# A nanobody against an aminoacyl tRNA synthase complex protein

The starting design was a 121-residue nanobody, set against a largely helical stretch of an aminoacyl tRNA synthase complex protein. All structures and binding effects described here come from computation, and none was measured in a lab.

Target sequence: MRIIKAIRNAKRLEKENAELRKAIEEALQDLQDTECPLGVRALSASIRLERALEKDSEELQLNRIQKK

Starting nanobody: QVQLVESGGGLVQAGGSLRLSCAASGYLDDDYSIGWFRQAPGKEREGVAAMVSSRGTTLYADSVKGRFTISRDKGKNTVYLQMDSLKPEDTATYYCAAIRLSGSTRPYLQWGQGTQVTVSS

Structure prediction before any mutation:
């Protein structure tokens, strides 16, 4: 049953990776949207990235909060 | 659809404190973040702080970190910005905004009217 566990882990990691890549792409689009001031775009991009990290482990979220 | 009303601005001496309130009327689901922004005369509007989600994660601009605290009222659609150790450089009109990021290629922002904060030396 180790192979089945490894396949489930691999599928979970692939989904998490795809979600993180989408958040990065959307944050980059925010930063390139010249109709908004840079300071507004920076905050919206940061929010997208932080939301994506919230979907990861609770440990990653706690470490991010503590280092800010 | 969602209306935002800022309050709590005023004139304060450097080193002082102010607490801004942002009352939201209408529907806010988990797809919204609430942020504080500011704009000084002749400058572009910039992000100050955000309540990222209902889980309570927060973000701050480097220039205000350690001095400003964003919080949310329990049981209300009200977000606060506690501003301590104020500096003349914090002088600006402060706006709150509802930011919807779900499935969009552009952030969907709804702005309040703004409240003036003036910090004298």
């Amino acid at each position: 049953m180790r192979i089945i566990k490894a396949i489930r882990n691999a599928k979970r990691l692939e989904k998490e990776n795809a979600e993180l890549r989408k958040a990065i792409e959307e944050a980059l689009q925010d930063l390139q949207d010249t109709e908004c001031p840079l300071g507004v775009r920076a905050l919206s991009a940061s929010i997208r990235l932080e939301r994506a990290l919230e979907k990861d482990s609770e440990e990653l979220q706690l470490n991010r909060i503590q280092k800010k | 659809q969602v209306q935002l009303v800022e309050s709590g601005g005023g004139l304060v001496q450097a080193g002082g404190s102010l607490r801004l309130s942002c009352a939201a009327s209408g529907y806010l689901d988990d797809d919204y973040s609430i942020g504080w922004f500011r704009q000084a005369p002749g400058k572009e509007r910039e992000g100050v702080a955000a309540m990222v989600s209902s889980r309570g994660t927060t973000l701050y601009a480097d220039s205000v970190k350690g001095r400003f605290t964003i919080s949310r009222d329990k049981g209300k659609n009200t977000v606060y910005l506690q501003m301590d150790s104020l500096k003349p450089e914090d002088t600006a009109t402060y706006y709150c905004a509802a930011i919807r990021l779900s499935g969009s290629t552009r952030p969907y922002l709804q702005w309040g009217q703004g409240t003036q904060v003036t910090v004298s030396s």

Residues are numbered sequentially along each chain, not by an antibody scheme. The nanobody lay along one target helix. Its framework residues F37, R45 and W111 covered the target's V40, while CDR2 reached along the target's L43, I47, E50, R51 and E54. CDR3 met the target's R48 and extended to its acidic D30, D33 and E35.

Each design below carried one or more swaps in the nanobody and was compared with the reference, the best design up to that point.

## CDR1, CDR2 and the helix around R51

D30Y left computed binding about level. The nanobody's D30 had hydrogen-bonded to the target's R51 through backbone, whereas tyrosine found no steady partner. Some framework contacts with the target's P37, G39 and V40 also lapsed, at no evident cost.

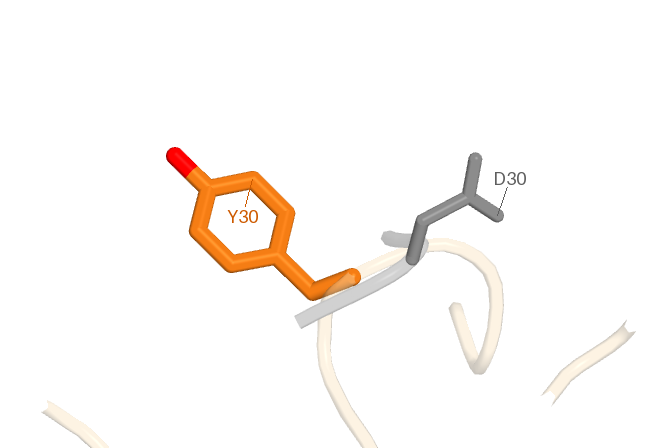
The D30Y site, with no target residue near enough to draw; close-ups show the old side chain in gray, the new one in orange and target residues in blue. Throughout, dashed lines are the polar contacts of just the one model drawn; the text goes by what most predictions agree on, which may be fewer bonds.

T57S in CDR2 also made little difference to the score. Serine kept threonine's hydrogen bond to the target's E54 and rested against E50, suggesting that the hydroxyl was the useful part and the methyl group dispensable.

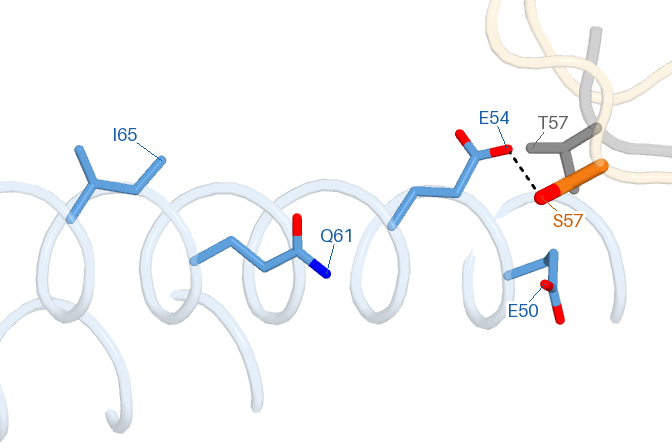
T57S beside the target's E50 and E54.

The triple swap S33N/S104W/P107Q was predicted to bind more weakly. Originally, S33 had sat against the target's I47, S104 had grazed its E26, and P107 had rested on its D30 and S44. The variant could not be placed reliably, and this design alone could not assign the blame.

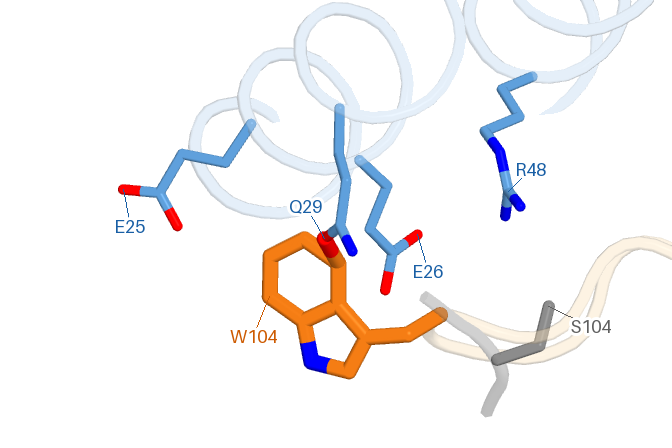
S104W with the target's E25, E26, Q29 and R48.

S33N by itself was inferior by the score, again without a trustworthy pose. It could therefore have accounted for the triple's decline. The space beside the target's I47 may be too tight for asparagine's larger amide.

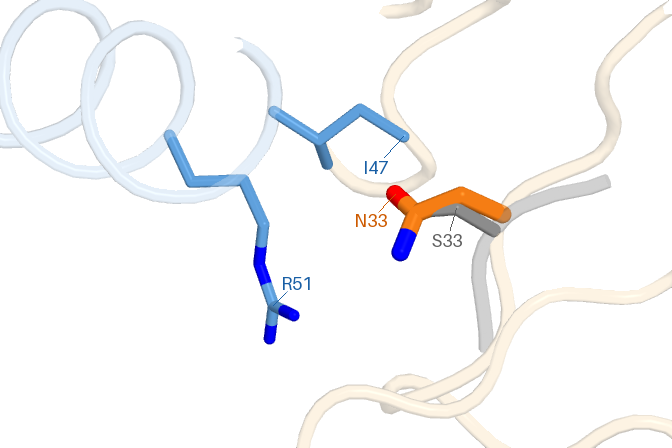
S33N near the target's I47 and R51.

With V52Q/I99F/S104V, computed binding dropped sharply. V52 had been wedged against the target's I47, E50 and R51, while I99 and S104 had only brushed its I47 and E26. No dependable pose emerged. Putting a long polar side chain in valine's place is a plausible cause, but the swaps were not tested separately.

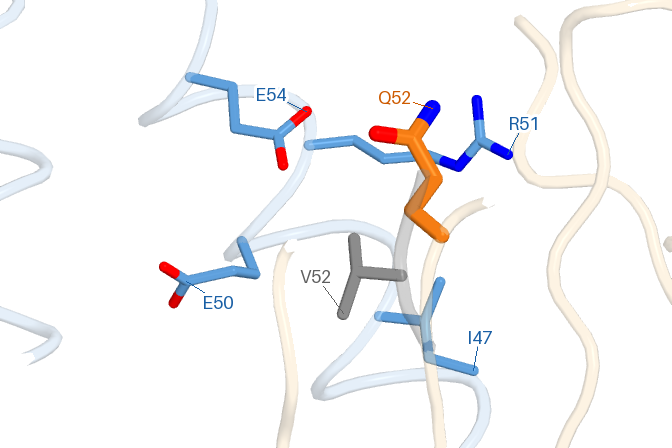
V52Q, overlaid on the earlier design's pose, with the target's I47, E50, R51 and E54.

## CDR3 and the target's R48

T105D was predicted to bind about as well as the reference, still the starting design. Threonine had hardly reached the target's R48. Aspartate gained a backbone hydrogen bond to it but no salt bridge, and the nanobody's L101 lost its own backbone bond to that arginine, perhaps making it an even trade.

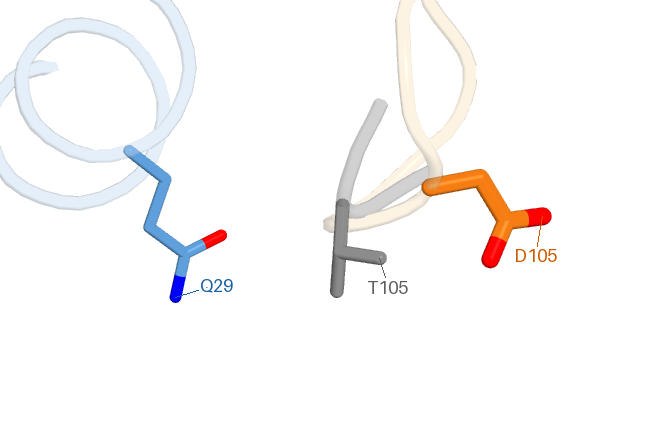
T105D near the target's Q29.

L101Y raised computed binding. Leucine had lain against the target's I47 and R48. Tyrosine kept that packing, extended it to S44 and R51, and hydrogen-bonded to the backbone of S44. A broad ring can lie against the hydrocarbon stems of arginines while its hydroxyl reaches a polar partner, which probably suited this patch. L101Y became the reference.

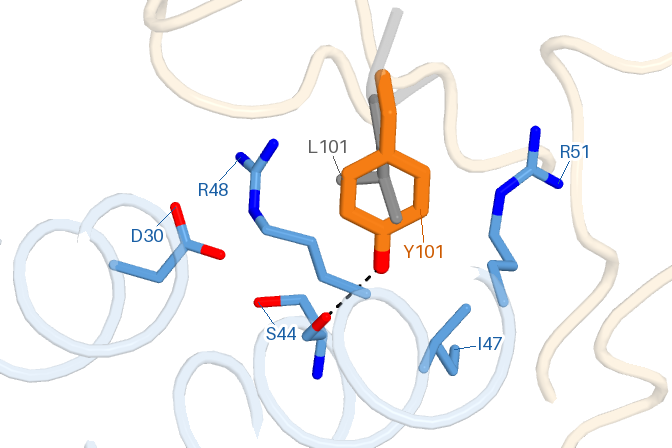
L101Y among the target's D30, S44, I47, R48 and R51.

## CDR2 from L43 to E54

L59A was far inferior by the score. The nanobody's L59 had covered the target's L43, S46 and I47, and with alanine there was no convincing pose. Trimming the side chain probably left this largely hydrophobic stretch of helix poorly covered.

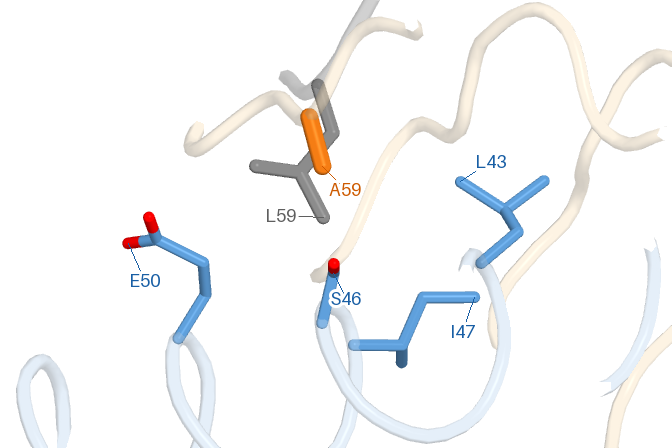
L59A facing the target's L43, S46, I47 and E50.

Computed binding also went down with S53G. Glycine could not make serine's hydrogen bond to the target's E54. The bonds from the nanobody's S33 and V52 to the target's R51, and from its Y101 to the target's S44, disappeared too, so the serine may have helped position the wider interface.

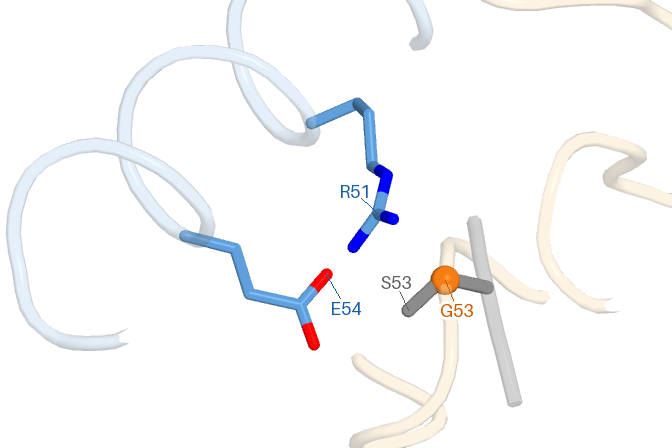
S53G beside the target's R51 and E54.

## Along CDR3, toward the acidic patch

The S102Y design was predicted to bind more tightly. Neither serine nor tyrosine made a lasting contact with the target, so the contacts offer no clear explanation. The nanobody's P107 did settle against the target's S44, which might reflect a change in loop shape. The reference now carried L101Y/S102Y.

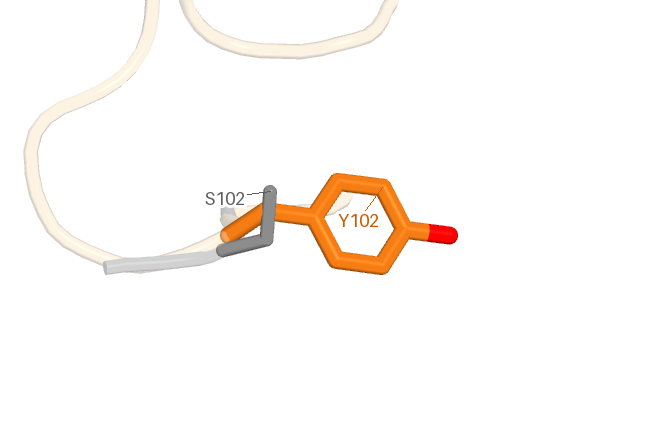
S102Y, with no target residue close enough to be shown.

P107K lowered computed binding. Proline had rested on the target's D30 and S44, while lysine held on to nothing despite the acids nearby. The nanobody's S104 and T105 also lost backbone bonds to the target's E26 and R48. Proline's rigidity may have supported this version of the loop.

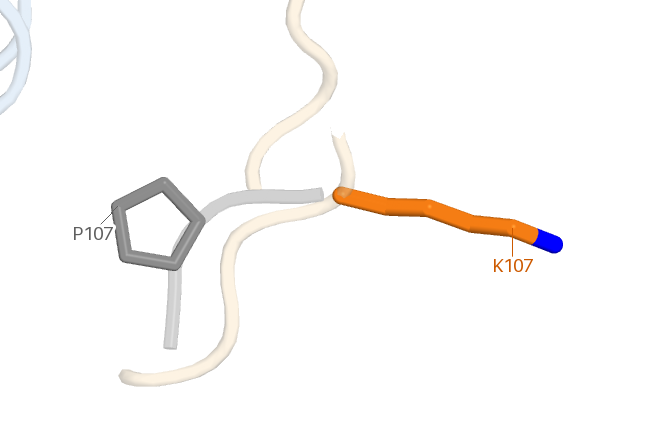
P107K, with the old binder overlaid on the new pose and no target residue within drawing range.

G103Q scored much like the reference. Glycine's backbone bond to the target's R48 gave way to a glutamine contact and hydrogen bond with its K22. The nanobody's Y102 took over bonding to R48, so the loop appeared to exchange contacts without a net gain.

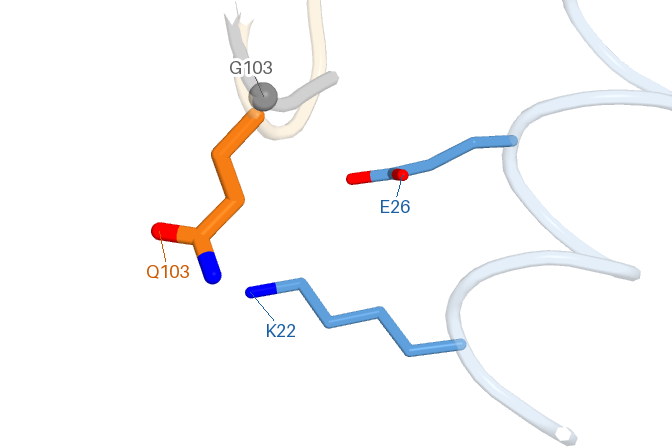
G103Q with the target's K22 and E26.

## The rim of the interface on either side

D31Y in CDR1 was predicted to bind much more weakly. In the reference, D31 made a backbone hydrogen bond to the target's R51, which tyrosine only skimmed. The nanobody's Y101 and P107 also lost their packing on the target's S44. Added bulk or the loss of negative charge near R51 could have been responsible.

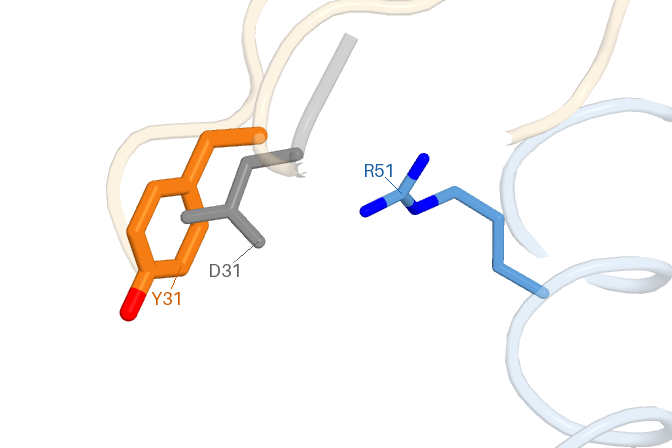
D31Y next to the target's R51.

P107R was inferior by the score. Like lysine, arginine gave up proline's packing on the target's D30 and S44 without finding a stable partner. The nanobody's S104 lost its bond to the target's E26, and its R106 lost a salt bridge to the target's E35. In this loop, positive charge alone did not seem enough to engage the acidic patch.

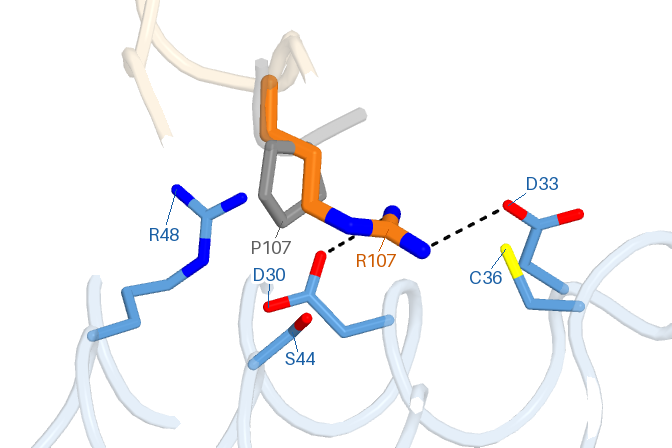
P107R with the target's D30, D33, C36, S44 and R48.

S53D reduced computed binding as well. It replaced serine's hydrogen bond to the target's E54 with a negative charge close to that glutamate, a likely source of repulsion. Together with S53G, this pointed to a need for a neutral hydrogen-bond donor.

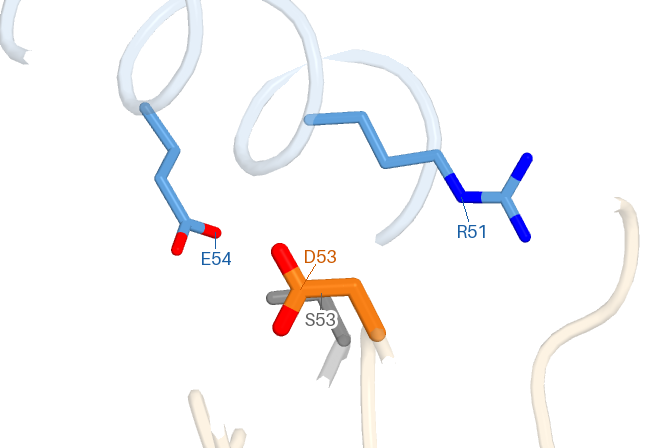
S53D near the target's R51 and E54.

## CDR3 across the helix face

Reversing the earlier swap with Y101L sent computed binding steeply down. Leucine still touched the target's I47 and R48, but gave up the packing on S44 and R51 and the hydrogen bond to the S44 backbone. The tyrosine at 102 evidently could not stand in for the one at 101.

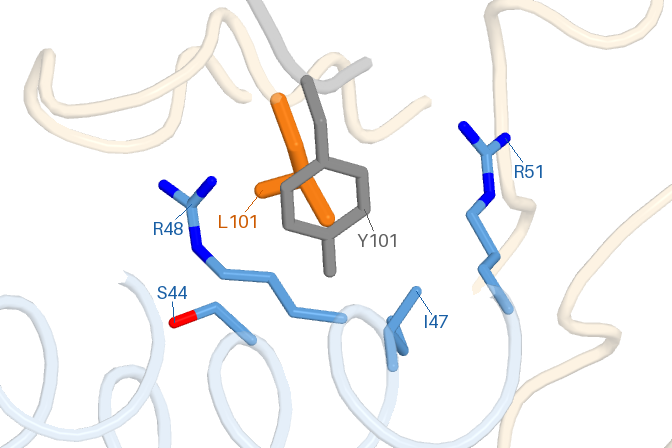
Y101L against the target's S44, I47, R48 and R51.

T105Q/P107R/L109F was superior by the score. In place of proline's packing, R107 formed salt bridges with the target's D30 and D33 and hydrogen-bonded to its S44. F109 lay on the target's V40 and S44, where leucine had only grazed V40, and Q105 gave up threonine's backbone bond to the target's R48. Since P107R alone had lowered computed binding, its companions may have positioned the arginine, although their separate roles are unknown. This design became the reference.

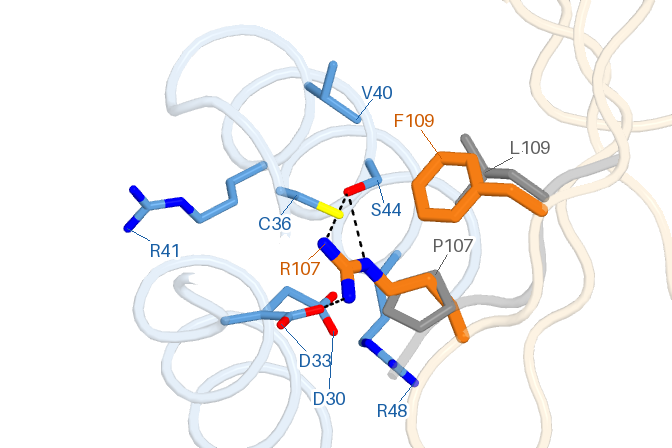
P107R and L109F with the target's D30, D33, V40, S44 and R48.

## CDR2 near the target's E58

R55G left computed binding essentially unchanged. Arginine had made a salt bridge with the target's E58 and a hydrogen bond to the backbone of its E54, and glycine kept neither. At the edge of an interface, water competes for charged groups, which may explain why these contacts counted for so little.

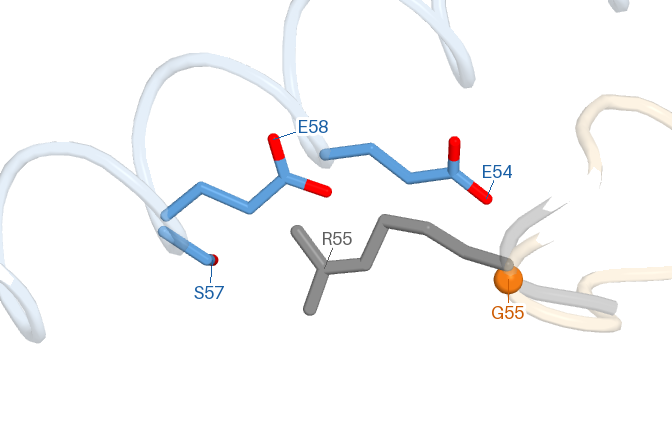
R55G with the target's E54, S57 and E58.

## The whole interface

The best design overall carried L101Y/S102Y/T105Q/P107R/L109F, all in CDR3. It was predicted to bind far more tightly than the starting nanobody, with moderate confidence in the modelled interface.

Final nanobody: QVQLVESGGGLVQAGGSLRLSCAASGYLDDDYSIGWFRQAPGKEREGVAAMVSSRGTTLYADSVKGRFTISRDKGKNTVYLQMDSLKPEDTATYYCAAIRYYGSQRRYFQWGQGTQVTVSS

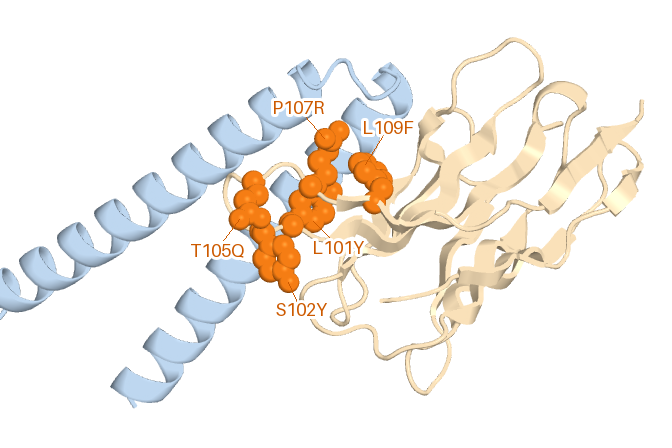
The final complex, with the target in pale blue, the nanobody in pale orange and side chains that differ from the start as orange spheres.

The predictions favor hydrophobic cover over the target's V40, L43 and I47, supplied here by the nanobody's F37, A50, L59, F109 and W111. Leucine at 59 and tyrosine at 101 had the clearest support, the latter spanning the target's S44, I47, R48 and R51. Tyrosine at 102 also helped, apparently indirectly.

Around the target's R51 and E54, the predictions favor small, neutral hydroxyl side chains: serine at nanobody positions 33 and 53, and serine or threonine at 57. The target's acidic D30, D33 and E35 suited the nanobody's R106 and R107, but arginine at 107 paid off only in the design that also had Q105 and F109.

They argue against shrinking the nanobody's L59 or Y101, placing an acid opposite the target's E54, putting asparagine at 33 or tyrosine at 31, and replacing P107 with a basic residue on its own.